The target was 4-carboxymuconolactone decarboxylase.

Target sequence: MADHIDKNERFEQGMKTRRSVLGDAHVDRAQTMTSGFDQPFQQLITEAAWGTVWSGNHWTKRERSMVTIALLAALGQDEELAMHVRATANTGATEADIREALLHVAIYAGVPAANHAFKIAKLALASMKADSSPDNSGTNNSGDGEESWLGKSEQRG

Starting minibinder sequence: GRERLREILEREEDPQRTALRLALAAEDIAEEDDELADDPDFRAFRALAQEYYRRIDTLSPAEAEDYRRRLRAFFQ

This is the structural model for those sequences.
């Protein structure tokens, strides 16, 4: 005898939680990219990561974001780290929360990992701002400039 | 430096991953060489890479290819 009702309820809760953290657009795109090859894996993470771990009642989504960001940073999971930094718009973790999480990574996982993670977090945070235009008329520096290493190209600001 | 950026642009991989890796690599290069960080052509490349990453989730395939074409032009 199988308990299919419990699996359906966990999956439905997991999908609801996943959308609340990562956003509907992200989840919709992920679903269109799922195939028969990885569907069982996607079902597993929806039930376990989202339906159980993220759906618990002891921590808020904000607190779960800080733990998740610290772990991904420590493990060098660049794309997942960037995604979860962007997800803080939905979970409520602030830039200060992210900074503190990465400071803990520096102490307990190492400064090189934290330095790398700060670079990713800065890019992800910049991508979330409405006026992140590169308005920088930076000061010209005297440089050797023997040749432009990039060559000639039109730029977009 | 430059070869790393070109290799990232020419890899056949997920567009979101490419955009992030390109923006990150440009930041690494700028941190490694203060003089290059102020080079106008490099600054233009870096700004375009950041814009590509900022927009990649909302770009059509044609728009994403236009960004990649403009980024590749820096290596001609």
């Amino acid at each position: 005898m199988a308990d299919h009702i419990d699996k359906n309820e966990r999956f439905e809760q997991g999908m609801k939680t996943r959308r609340s953290v990562l956003g509907d657009a992200h989840v919709d795109r992920a679903q269109t990219m799922t195939s028969g090859f990885d569907q069982p894996f996607q079902q597993l993470i929806t039930e376990a990561a989202w339906g159980t771990v993220w759906s618990g009642n002891h921590w808020t989504k904000r607190e779960r974001s800080m733990v998740t960001i610290a772990l991904l940073a420590a493990l060098g999971q660049d794309e997942e780290l960037a995604m979860h930094v962007r997800a803080t718009a939905n979970t409520g973790a602030t830039e200060a929360d992210i900074r503190e999480a990465l400071l803990h990574v520096a102490i307990y996982a190492g400064v090189p990992a934290a330095n790398h993670a700060f670079k990713i977090a800065k890019l992800a945070l910049a991508s979330m701002k409405a006026d992140s235009s590169p308005d920088n008329s930076g000061t010209n520096n005297s440089g050797d400039g023997e040749e432009s290493w990039l060559g000639k190209s039109e730029q977009r600001g | 430096g430059r070869e790393r950026l070109r290799e990232i642009l020419e890899r056949e991989e997920d567009p979101q991953r490419t955009a992030l890796r390109l923006a990150l690599a440009a930041e690494d290069i700028a941190e490694e060489d203060d003089e290059l960080a102020d080079d106008p052509d490099f600054r233009a490349f870096r700004a375009l890479a950041q814009e590509y990453y900022r927009r990649i989730d909302t770009l059509s395939p044609a728009e994403a290819e236009d960004y990649r074409r403009r980024l590749r032009a820096f290596f001609q």

All structures and changes in binding described here were predicted by computation, and none was checked by measurement.

## Q50->V

Following Q50->V, the complex with the target was predicted to be about as stable as before, so the starting design remained the baseline. Q50, in binder helix 4, had made no consistent contact with the target. The mutant could not be placed reliably on the target, which left the contacts of the small, branched valine unknown.

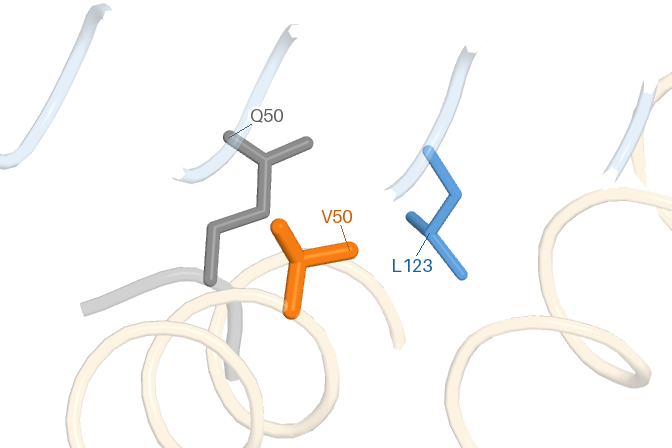
Q50->V beside target L123, with the old side chain in gray, the new one in orange and the target residue in blue. These views use one predicted model apiece and draw its polar contacts as dashes; only those that persist from model to model count as bonds in the text.

## E51->D

The predicted affinity of the E51->D mutant came out roughly even with the baseline. The mutation shortened an acidic side chain in binder helix 4 while keeping its charge. The binder shifted on the target, but neither glutamate nor aspartate held a contact there.

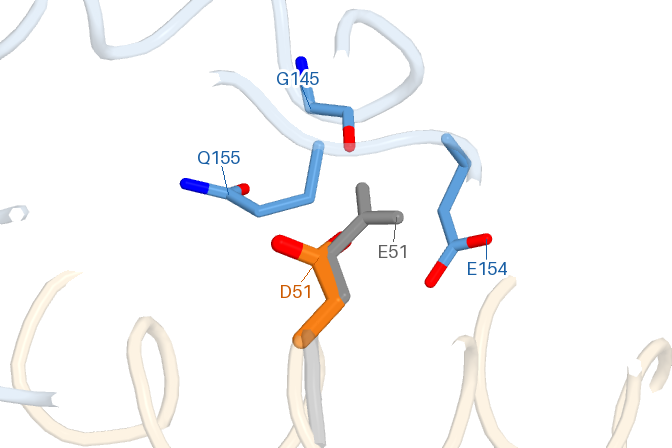
E51->D with target G145, E154 and Q155, the old binder superimposed on the new pose.

## Q16->L

In the Q16->L mutant, the modelled interaction with the target was preserved. Q16, in binder helix 2, had rested against target R29, whereas leucine only grazed target H26 and R29 in an altered pose. Replacing the polar amide with a branched hydrocarbon brought no evident advantage.

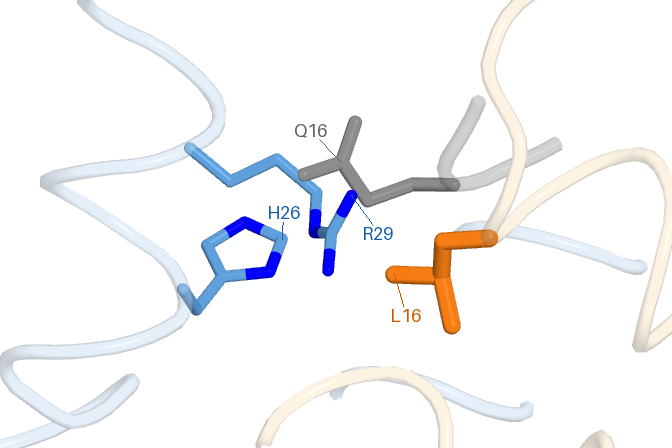
Q16->L near target H26 and R29.

## F74->Y

The F74->Y mutant was classed as affinity-neutral in the prediction. It added a hydroxyl to an aromatic ring in binder helix 5. Although the pose changed, neither ring engaged the target consistently, so the new hydrogen-bonding group had no lasting partner across the interface.

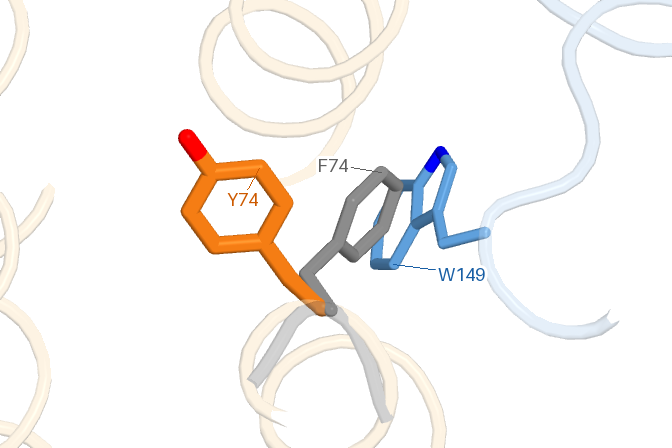
F74->Y with target W149, the old binder overlaid on the new pose.

## D38->A

Per the model, D38->A probably did not alter affinity for the target. Neither aspartate nor alanine at this site in binder helix 3 kept in touch with the target. As the pose adjusted, binder E27 met target L123 and binder Y53 met target A124, but these additions yielded no net predicted gain.

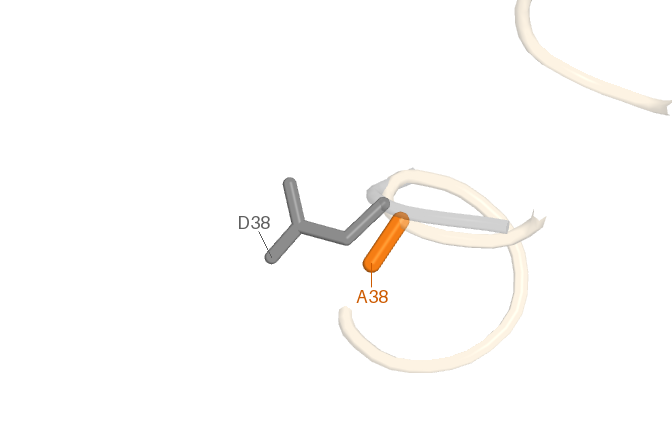
D38->A, with the old binder laid over the new pose and no target residue near enough to show.

## F75->W

After F75->W, the computed stability of the complex was essentially unchanged. F75, in binder helix 5, had only brushed target W149 and L150. The binder moved and the larger tryptophan found no persistent contact, suggesting that the original light touch had contributed little.

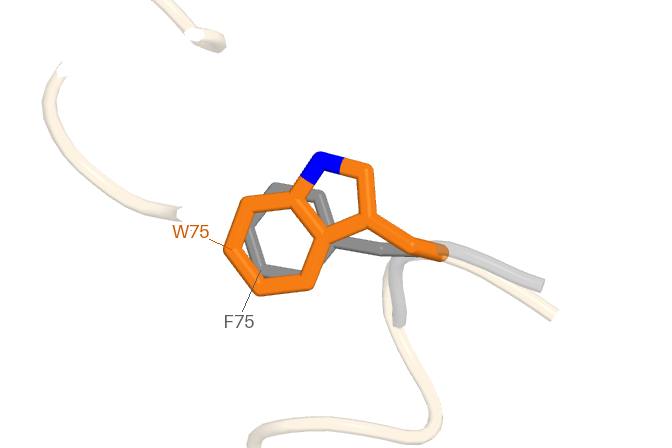
F75->W, with the old binder superimposed on the new pose and no target residue within drawing range.

## L24->K

Set against the baseline, the L24->K mutant came out behind in predicted affinity and was not retained. L24, in binder helix 2, had nestled against target K119, I120 and L123. Lysine plausibly suited this site poorly because it brought a positive charge to a hydrophobic patch beside another lysine. No dependable pose emerged for the mutant, so this explanation rested on the old contacts alone.

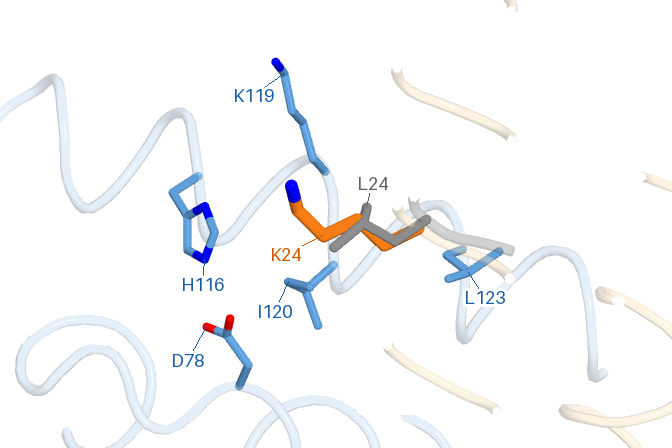
L24->K among target D78, H116, K119, I120 and L123.

## L20->N

In the L20->N mutant, the predicted interaction with the target was weakened, and the baseline stood. L20, one helical turn from binder L24, had lain against target E79 and A82. The mutant's placement was uncertain, but the smaller, polar asparagine probably could not replace leucine's nonpolar contact with the alanine methyl group and the hydrocarbon stem of the glutamate.

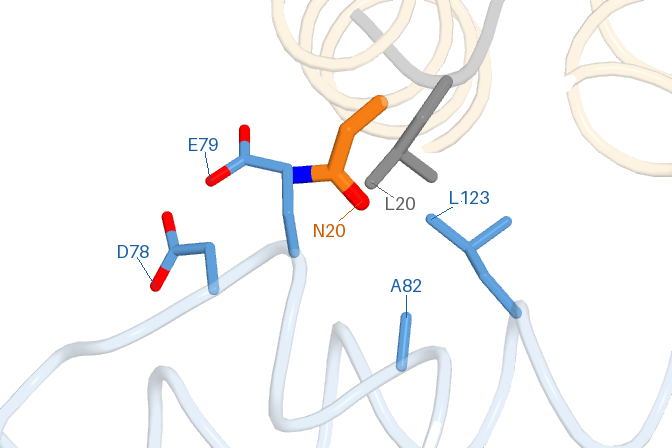
L20->N with target D78, E79, A82 and L123.

## D57->Q

The prediction classed D57->Q as affinity-neutral. D57, in a binder loop, had formed a salt bridge with target R86. In a shifted pose, the uncharged Q57 leaned on R86 and made a backbone hydrogen bond to target R29, while binder L20 reached target D78. These contacts may have offset the lost ion pair.

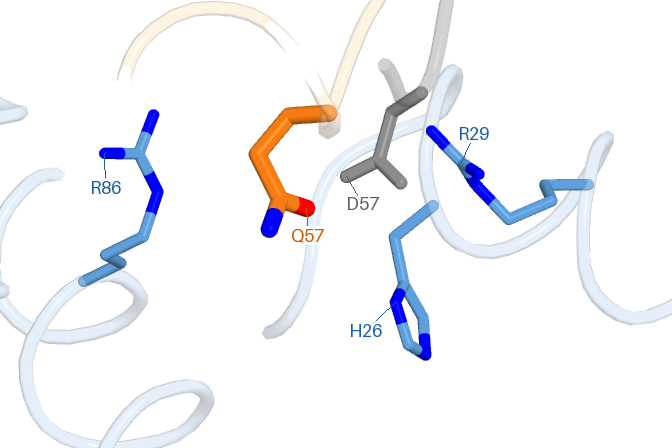
D57->Q near target H26, R29 and R86.

## E31->A

According to the model, E31->A probably left affinity where it was. Alanine removed the salt bridge between this position in binder helix 2 and target K119, and made no lasting contact itself. The pose moved, bringing binder L20 against target D78. The bridge appeared dispensable, perhaps because ion pairs exposed to water often contribute little net stability.

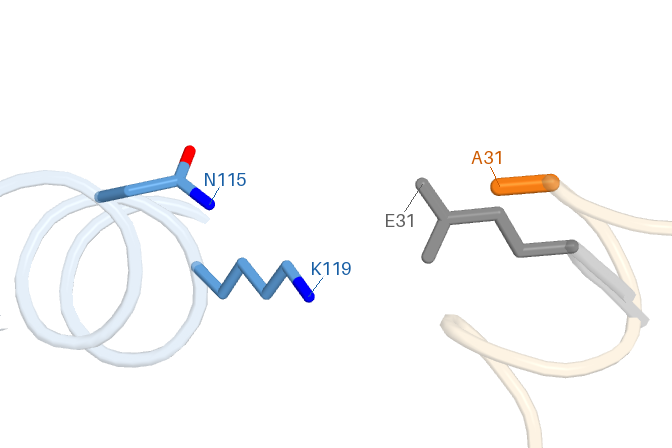
E31->A beside target N115 and K119.

## L5->M

Following L5->M, the modelled complex was about equally stable. L5, in binder helix 1, had made glancing contact with target W149, which the more flexible methionine did not maintain. The accompanying shift also broke the salt bridge from binder D57 to target R86, another sign that this pair was not essential.

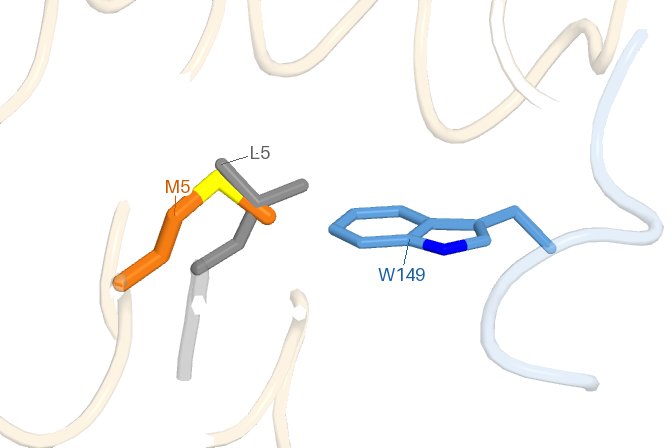
L5->M with target W149.

## L20->F

The predicted affinity of the L20->F mutant came out ahead, and it became the new baseline. Leucine at this helix 2 position had contacted target E79 and A82. Phenylalanine kept both and extended to target D78, I120 and L123, while a change of pose gave binder Y53 a backbone hydrogen bond to target R86.

The broad ring seemed to span the neighbouring helical surfaces of the target more fully than leucine could. Taken with the asparagine mutant, this suggested a site that rewarded nonpolar bulk despite its acidic residues.

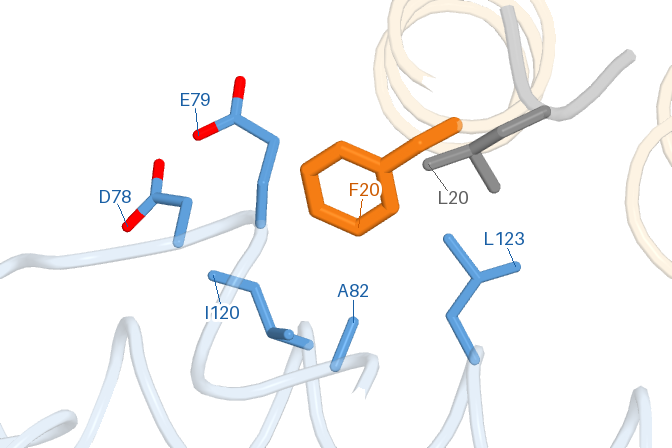
L20->F among target D78, E79, A82, I120 and L123.

## R54->S

In the R54->S mutant, built on the baseline carrying F20, the computed strength of the interaction was preserved. Both arginine and serine at this site in binder helix 4 sat against target S127, although the pose differed. That contact apparently required neither a long side chain nor a charge. The baseline kept arginine.

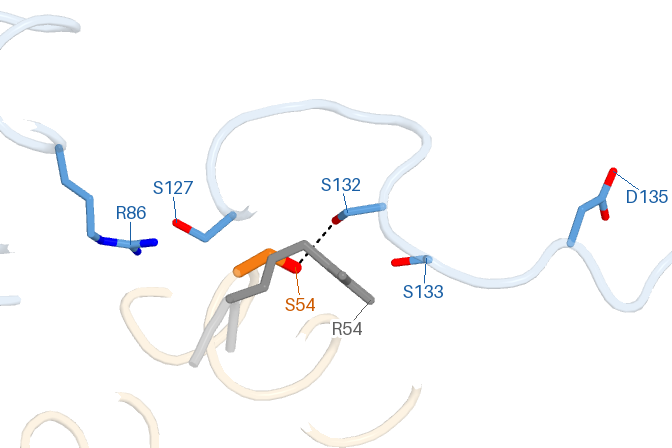
R54->S with target R86, S127, S132, S133 and D135.

## D41->Y

The D41->Y mutation was predicted to be affinity-neutral and was not carried forward. D41, in binder helix 4, had lacked a regular partner, whereas tyrosine settled against target S148 and W149. The contacts did not explain why this extra packing brought no benefit.

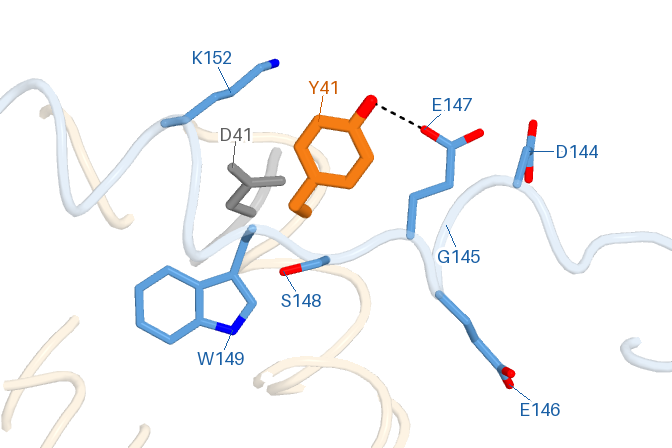
D41->Y beside target residues D144 through W149, and K152.

## Q16->Y

Per the model, Q16->Y probably boosted affinity for the target, and it joined L20->F in the baseline. The pose shifted, but tyrosine at this helix 2 position lay against target R29 just as glutamine had, so no new partner accounted for the result.

An aromatic face can associate favorably with arginine's flat, positively charged guanidinium group. That could explain why tyrosine helped where leucine had not, although leucine had been tried before the binder carried F20.

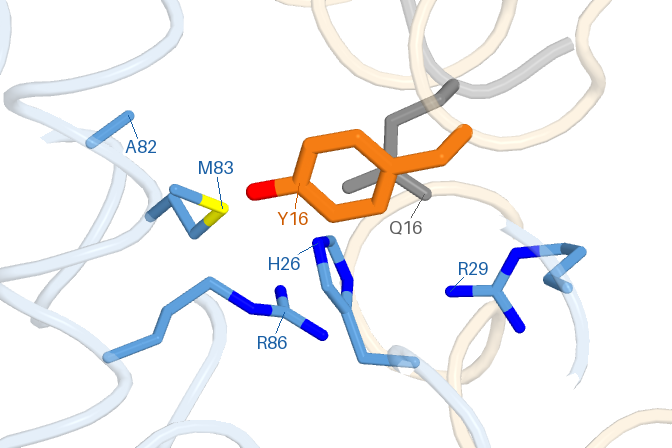
Q16->Y among target H26, R29, A82, M83 and R86.

## I56->D

With I56->D, the complex was expected to be about as stable as the baseline, which kept isoleucine. I56, in binder helix 4, had only skimmed target R29 and R86. Aspartate formed a salt bridge with R86 in an adjusted pose, but the cost of drawing water away from the charged groups may have cancelled their attraction.

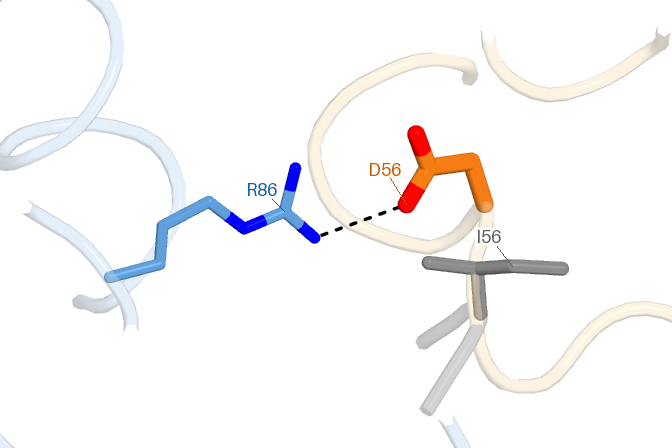
I56->D beside target R86.

## Q50->F

Compared with the baseline, the Q50->F mutant came out ahead in computed affinity, and the mutation was retained alongside Y16 and F20. Where glutamine had held no contact, phenylalanine reached from binder helix 4 to target L123, A126 and S127. The binder also resettled so that its P15 met target R29, while its Y16 pressed against target M83 and formed a hydrogen bond to that residue's backbone.

The ring plausibly covered a largely nonpolar patch that valine, tried in the starting design, was too short to use. The predicted gain could have come from this direct packing, from the contacts gained elsewhere, or from both.

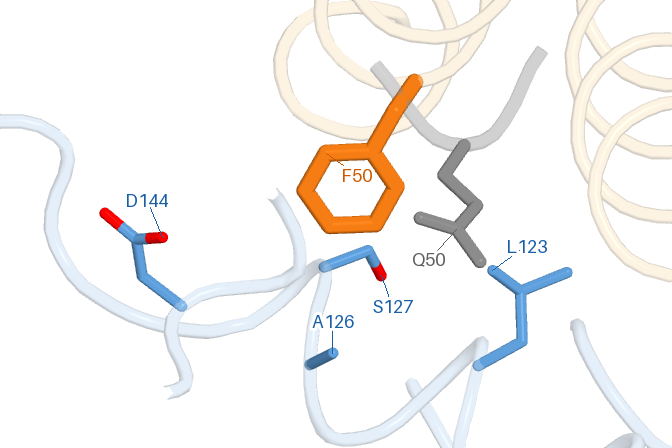
Q50->F with target L123, A126, S127 and D144.

## F20->L

In the F20->L mutant, which restored the original helix 2 residue, the modelled interaction was weakened, so phenylalanine stayed. In this baseline F20 had contacted target D78, E79, A82 and I120, of which leucine retained only E79 and A82. The pose shifted, and binder P15 parted from target R29. The ring's wider reach therefore seemed to matter even with binder Y16 and F50 present.

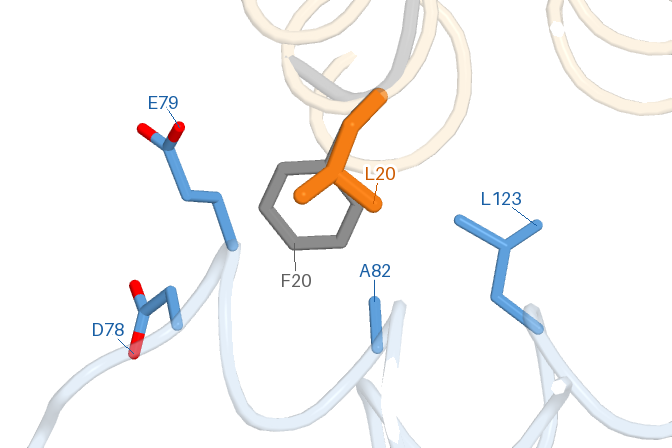
F20->L with target D78, E79, A82 and L123, the old binder overlaid on the new pose.

## The resulting design

The best design was Q16->Y/L20->F/Q50->F. It was predicted to bind far better than the starting design, with moderate confidence in the modelled interface.

Final minibinder sequence: GRERLREILEREEDPYRTAFRLALAAEDIAEEDDELADDPDFRAFRALAFEYYRRIDTLSPAEAEDYRRRLRAFFQ

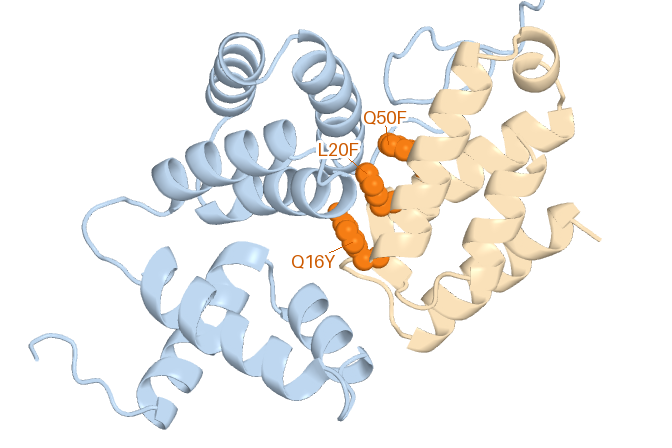
The whole final complex, with the target in pale blue, the binder in pale orange and the side chains that differ from the start as orange spheres.

## What the predictions favored

The predictions favored aromatic and aliphatic side chains presented by binder helices 2 and 4 to the target's helices. Position 20 did best with phenylalanine spread across target D78, E79, A82 and I120. Position 16 did best with tyrosine, which in the final complex combined packing and a hydrogen bond at target M83. Position 50 did best with a ring able to reach target L123, A126 and S127. Binder A23, L24 and Y53 also gathered around target L123, although of these only L24 was tested.

Salt bridges accompanied this core, linking binder R21 to target E79, binder D28 and E31 to target K119, binder R54 to target D131, and binder D57 to target R29 and R86. On earlier baselines, removing a bridge at binder position 31 or 57, or adding one at 56, made little predicted difference. Neither did mutations at binder positions 5, 41 and 75, near target W149, or at sites that stayed out of contact.

The changes to avoid were polar, charged or smaller replacements in the nonpolar core, as seen with lysine at binder position 24 and with asparagine or a return to leucine at 20. The strongest predicted binding came from keeping a hydrophobic residue at 24 and placing aromatic rings at 16, 20 and 50.